The surface our binder covers has a hydrophobic patch of tryptophan, phenylalanine, isoleucine and valine, with charged and polar side chains around it. It belongs to a 4'-phosphopantetheinyl transferase superfamily protein from a Sphingobacteriaceae bacterium.

Here is the target: MIHLEYINDELSLGMLNLQGFKAVNVLEEKREIERKGTLFLLKKMLNTESVELVYNELNRPFLKGRSEHISISHSHQWLAISIHNTVETGVDVELIREKVINIKHKFCCDAELEFAQNDIDKLTFLWCCKEAVYKAYGKKELEFKNIIVDSLDLKPRGEVNACIHFEDHIRNYKLMYRKFEGYFLALIAHEIR

And here is the starting minibinder, 63 residues long: MEKLSEKEIYEILIQIIKNKNKLTDKQKKKKKKFQDNLSASEYSRIFRKYGRFSLDFILDIYD

Co-folded model of the target and the binder:
Amino acid sequence: MIHLEYINDELSLGMLNLQGFKAVNVLEEKREIERKGTLFLLKKMLNTESVELVYNELNRPFLKGRSEHISISHSHQWLAISIHNTVETGVDVELIREKVINIKHKFCCDAELEFAQNDIDKLTFLWCCKEAVYKAYGKKELEFKNIIVDSLDLKPRGEVNACIHFEDHIRNYKLMYRKFEGYFLALIAHEIR
Amino acid sequence: MEKLSEKEIYEILIQIIKNKNKLTDKQKKKKKKFQDNLSASEYSRIFRKYGRFSLDFILDIYD
Repeated sequence: MIHLEYINDELSLGMLNLQGFKAVNVLEEKREIERKGTLFLLKKMLNTESVELVYNELNRPFLKGRSEHISISHSHQWLAISIHNTVETGVDVELIREKVINIKHKFCCDAELEFAQNDIDKLTFLWCCKEAVYKAYGKKELEFKNIIVDSLDLKPRGEVNACIHFEDHIRNYKLMYRKFEGYFLALIAHEIR
Repeated sequence: MEKLSEKEIYEILIQIIKNKNKLTDKQKKKKKKFQDNLSASEYSRIFRKYGRFSLDFILDIYD
């Protein structure tokens, strides 16, 4: 199952359920299925039969010979790709699992711990937002606790602001998020000036 | 204690995830040290640098 969404003139989101993809190719390892699914989804999003996905020295993905920026996320049965025509993008998809409680102190600031407590929906939501921001920002020294996600009345889908306050850099982002089929997804909508 | 490179940490973490019910005593000690000392951002950076990453990789270490 494939979902293509045109967010605006500059930003698109593609999602692919790999379970249906696996059924076609049962003899291949999970890693190869993920790789093939990624190429398939990129080809559909870009409306082309030819795409060359490469990774730079920081292992960030880019499209050889193209100027669009991409972000790729995979968790269990779902693959998500965001493509932005002109600026860095970030997307994250994660299966909601109870074990996220075991690591909440590793990525949440105090305000986020108070907001989320032991609610695994909220904890997974926070992680998705932080990963999406981390990937769009792109600097390796950024700590997840330095990505502060605003508290909200968390709904199955919506928007949220997050900020980076890291060294002398302050960045603000608006994200879109959604809960579906026991997963959360977060996508950078745009940087707030 | 010997200082490990990020690539060495990645390789040990992958073995811990793959062998979770059959870890050696050395692997169990390394797992505990990583659980105690690595931040979420360090896990994310290390896994992303040498492979793919999702929250599940961290959660499988804290199984």

The structures are computed, so every effect on binding is a prediction rather than a measurement. Each step changes the binder, building on the running best, which for now is the starting design.

We begin in helix 4 with Asp56Leu. The aspartate hydrogen-bonds to the target's Ser75 and His76 and forms a salt bridge with Arg97, though it lies near Glu94. The result is a large predicted loss. Leucine merely rests against Arg97, so those polar bonds probably matter more than relief from the neighboring negative charge.

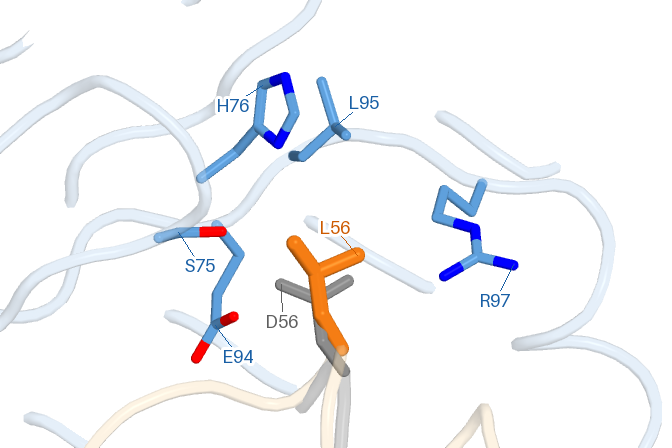
Asp56Leu, with the old side chain in gray, the new in orange, and target residues including Ser75, His76 and Arg97 in blue. In every panel, a dashed line is a polar contact in that particular model; the discussion ignores those that don't recur across predictions.

Next come Lys49Glu, Leu55Gln and Leu59Phe together. Lys49, in helix 3, grazes the target's Asn59. In helix 4, Leu55 lies against target Glu94 and Trp127, and Leu59 against Arg97, Lys99, Val100 and Ile103. This design ranks worse. The binder shifts, and although Glu49 bonds to target Asn59 and Phe59 reaches Trp127, Gln55 makes little contact. Lost hydrophobic packing at 55 is a plausible cause, but we cannot separate the changes.

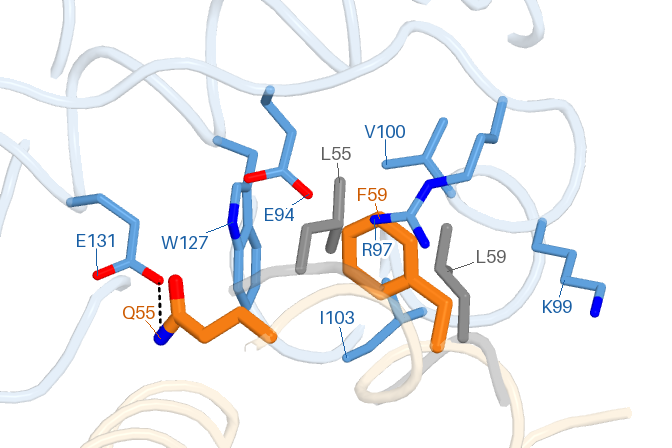
Leu55Gln and Leu59Phe beside target Glu94, Val100, Ile103 and Trp127.

Now consider Ser41Phe, Asp56Tyr and Ile58Arg. Ser41, in helix 3, hydrogen-bonds to target Glu143 and the backbone of Phe144. Asp56 has the polar partners we just met, and Ile58, in helix 4, touches target Ile103 and Trp127. By the model, this binder is far less likely to bind. It cannot be placed reliably, so we have no new contacts to read. Bulky rings at polar sites and a charge on the hydrophobic patch could all contribute.

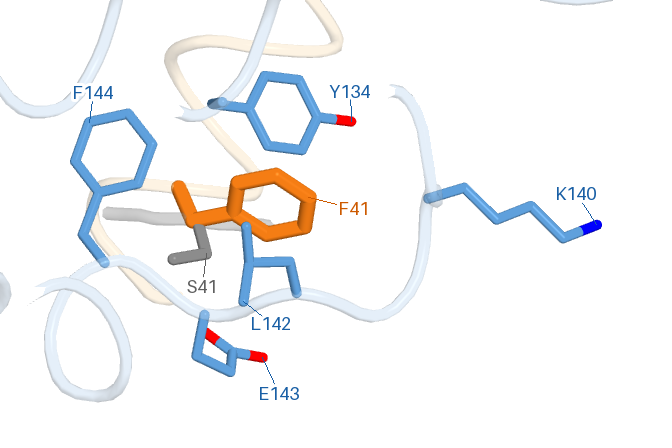
Ser41Phe with target Tyr134, Glu143 and Phe144.

Arg48Lys takes us along helix 3. The arginine pairs with target Glu131, leans on Tyr134 and makes a backbone hydrogen bond to Asn59. The ranking hardly moves, and we keep arginine. Lysine preserves the salt bridge and backbone bond while leaving Tyr134 and approaching the target's Lys135, which suggests that charge matters more here than shape.

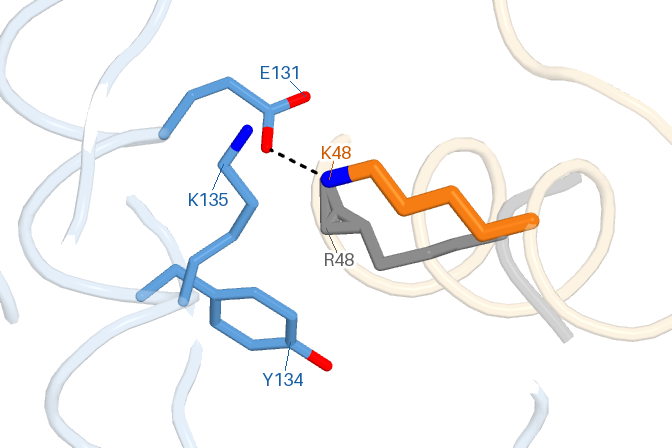
Arg48Lys near target Glu131, Tyr134 and Lys135.

The following step combines Gln35Lys with Arg48Phe. Gln35, in helix 2, has a backbone hydrogen bond to target Lys106, while Arg48 holds Glu131. The pair ranks worse. Both positions keep their backbone bonds, but phenylalanine engages neither Glu131 nor Tyr134, making it the likelier cause.

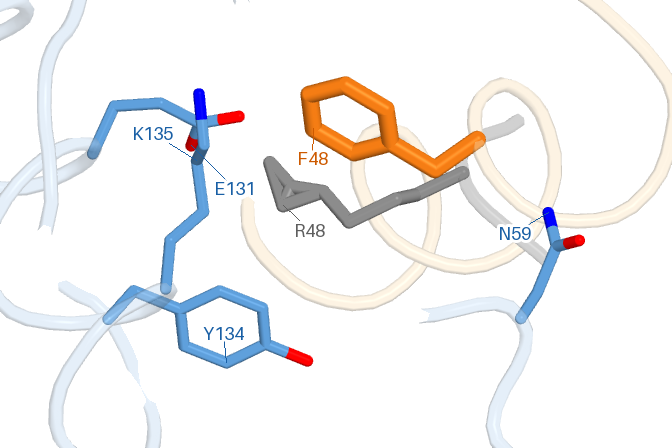
Arg48Phe with target Asn59, Glu131 and Tyr134.

Let us turn to two loop changes, Arg52Lys and Asp63Asn. Arg52 forms a salt bridge with target Glu34 and a hydrogen bond with His74, and Asp63 pairs with target Lys99. We get a predicted gain, and both changes enter the running best. Lys52 keeps only the salt bridge, Asn63 just brushes the target, and the binder's Tyr62 gains a backbone bond to Lys99 while leaving Lys106. These mostly thinner contacts do not explain the gain.

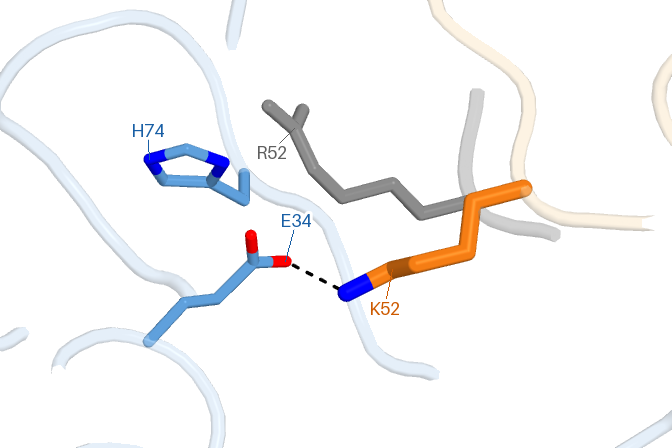
Arg52Lys beside target Glu34 and His74.

With Arg48Tyr, we again replace the partner of target Glu131 and Tyr134. The model finds this version less likely to bind. Tyrosine hydrogen-bonds to Glu131 and touches Lys135, but a neutral hydroxyl seems a poor substitute for a positive charge.

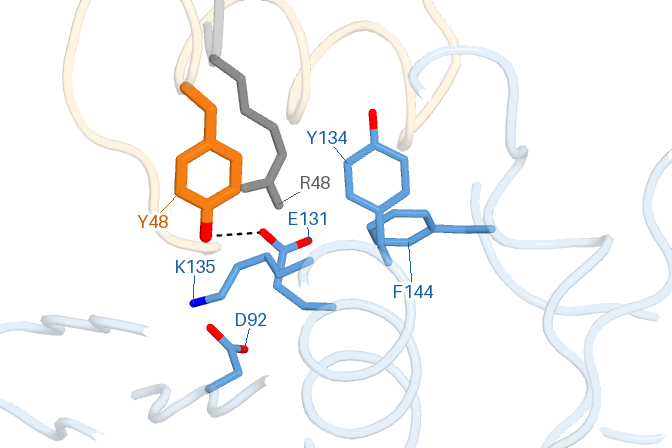
Arg48Tyr among target Glu131, Tyr134 and Lys135.

Phe53Leu sits in the loop before helix 4, where the ring now contacts target Trp127 and Glu131. It ranks far worse. Leucine still meets Glu131 but loses Trp127, so I infer that the ring's reach and flat face matter beyond simple hydrophobicity.

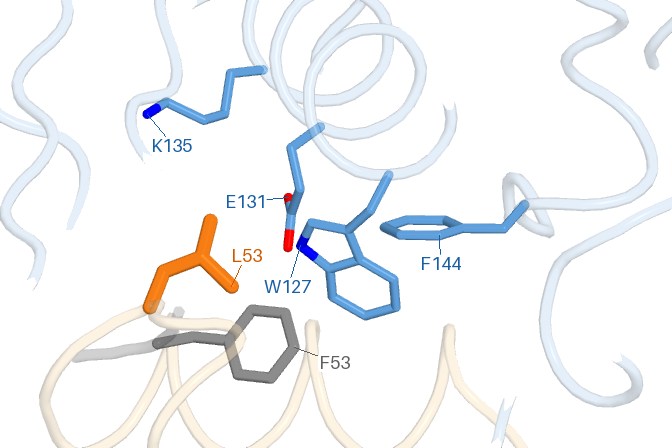
Phe53Leu with target Trp127, Glu131 and Phe144.

Close by is Leu55Asn. The leucine nestles against target Trp127 and Glu94, with a backbone bond to the latter. The predicted loss is large. Asparagine bonds to target Glu131 instead, the binder shifts, and its Phe53 loses Trp127 while its Asp56 loses the salt bridge to Arg97. A hydrophobic residue at 55 apparently helps seat this whole stretch.

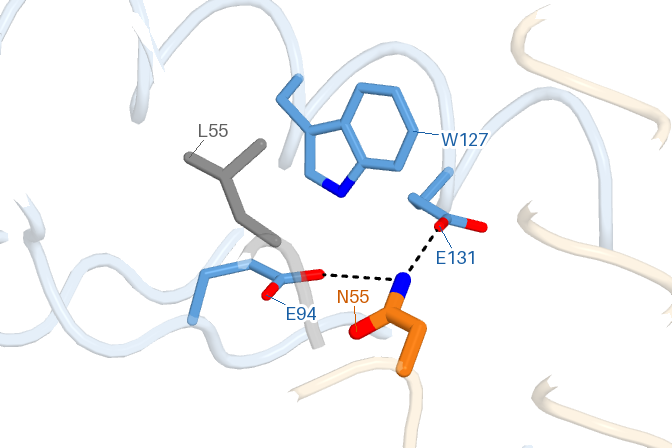
Leu55Asn near target Glu94, Trp127 and Glu131, with the old binder overlaid on the new pose.

What about Phe53Ala and Leu55Tyr together? Both original residues touch the target's Trp127. The combination ranks worse. Alanine makes no lasting contact, while tyrosine lies against target Glu94, Val100 and Trp127 and hydrogen-bonds to Thr124. Since the loss is milder than with Phe53Leu, tyrosine may partly make up for the missing ring, though we never see it alone.

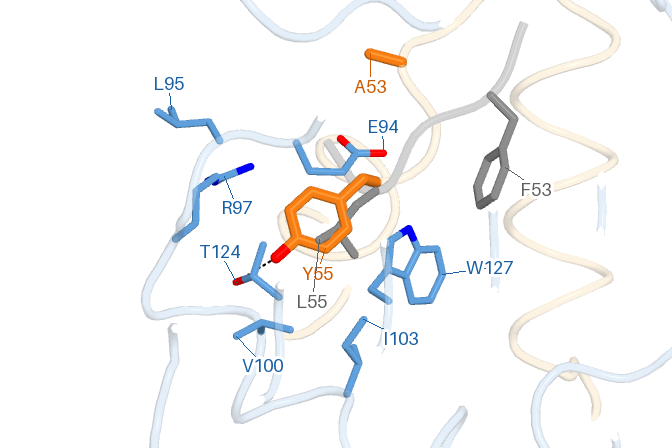
Phe53Ala and Leu55Tyr with target Glu94, Val100, Thr124 and Trp127.

Arg48Ser puts a small polar residue where arginine reaches target Glu131 and Tyr134. This is a predicted loss. Only the backbone bond to target Asn59 remains at that position, so the trouble with the rings there was probably more than bulk.

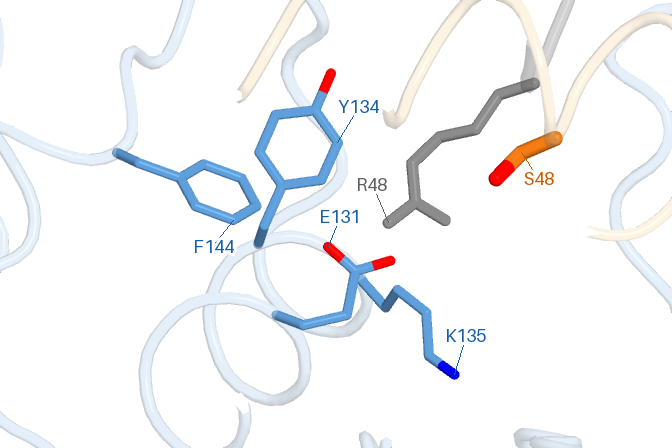
Arg48Ser near target Glu131 and Tyr134.

Arg48Glu reverses the charge facing that same target Glu131. The design is much less likely to bind, by the model. Glutamate also keeps just the backbone bond, and repulsion from Glu131 could explain why it fares worse than serine.

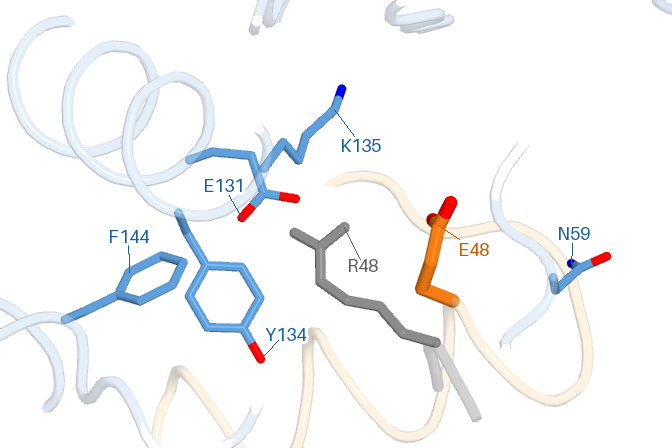
Arg48Glu with target Asn59, Glu131 and Lys135.

Earlier in helix 3 we have Ala40Leu. The alanine sits among the target's Lys106, Phe107, Trp127 and Phe144. This ranks better and becomes the running best. Leucine touches the same residues, presumably filling the aromatic hollow more fully. Binder positions 35, 38 and 41 lose hydrogen bonds, while Leu55 picks up target Val100 and Tyr62 returns to Lys106.

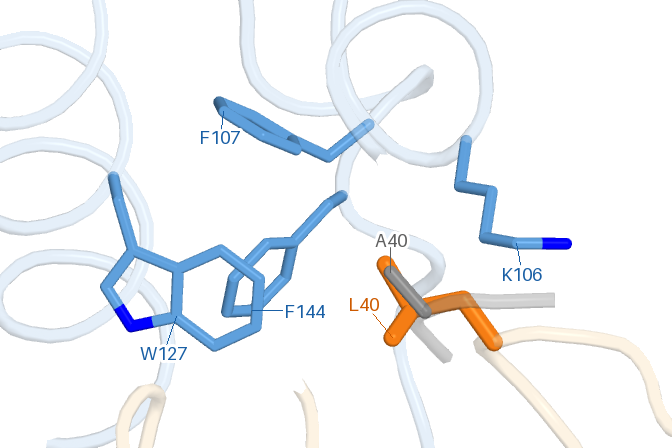
Ala40Leu among target Lys106, Phe107, Trp127 and Phe144.

Then we take Ser41Glu, Leu59Ile and Asn63Asp. At this point Ser41 touches target Glu143, Leu59 spans Arg97, Lys99, Val100 and Ile103, and Asn63 rests on Lys99. The model rates the result more likely to bind, so all three carry forward. Asp63 restores the salt bridge to Lys99, Ile59 keeps leucine's partners, and Glu41 sits beside the like-charged Glu143. The salt bridge may help, but no single change can claim the credit.

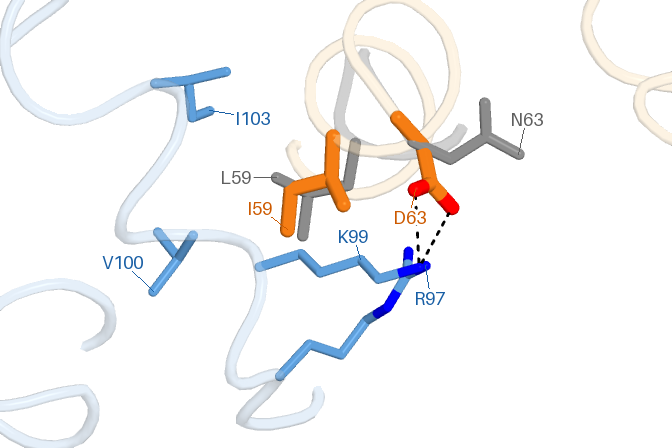
Leu59Ile and Asn63Asp beside target Arg97, Lys99, Val100 and Ile103.

Now pair Arg48Trp with Tyr62Asp. Arg48 still holds target Glu131 and Tyr134, and Tyr62, in helix 4, covers target Ile103 and Lys106. Together they bring a large predicted loss. Tryptophan contacts Tyr134 and Lys135 without a salt bridge, and aspartate keeps only Ile103. Either change, or both, could be responsible.

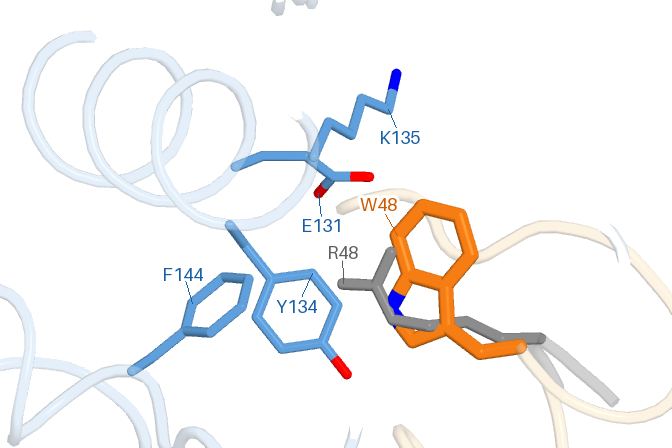
Arg48Trp with target Glu131, Tyr134 and Lys135.

The best design overall therefore carries Ala40Leu, Ser41Glu, Arg52Lys and Leu59Ile, with position 63 back at aspartate. It ranks far better than the start, and its interface is predicted with confidence.

Here is its sequence: MEKLSEKEIYEILIQIIKNKNKLTDKQKKKKKKFQDNLSLEEYSRIFRKYGKFSLDFIIDIYD

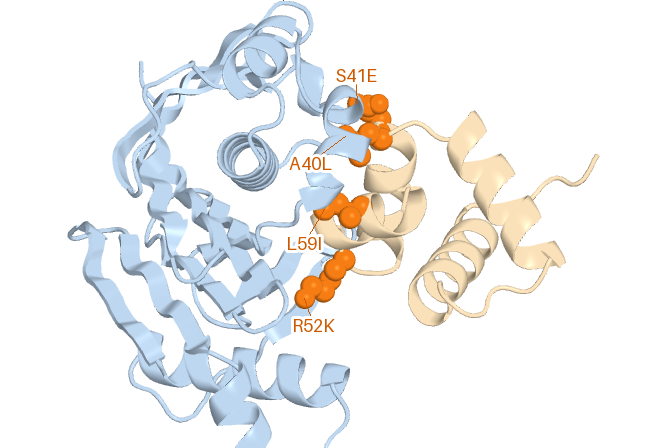
The whole final complex, with the target pale blue, the binder pale orange, and side chains that differ from the start as orange spheres.

So what does this target want? The predictions favor hydrophobic cover for its Trp127 and Ile103 and their neighbors: on the binder, leucine at 40, phenylalanine at 53 and leucine at 55, supported by Ile58, Ile59 and Tyr62. Around that patch they favor complementary charges, above all arginine or lysine at 48 for target Glu131, and aspartate at 56 for target Arg97 and His76. The binder's Lys52, Asp60 and Asp63 add salt bridges to Glu34, Arg97 and Lys99, though their individual worth is untested. By the model, the things to avoid are a neutral or especially an acidic residue at 48, a smaller side chain at 53, a polar amide at 55, and a hydrophobic replacement at 56.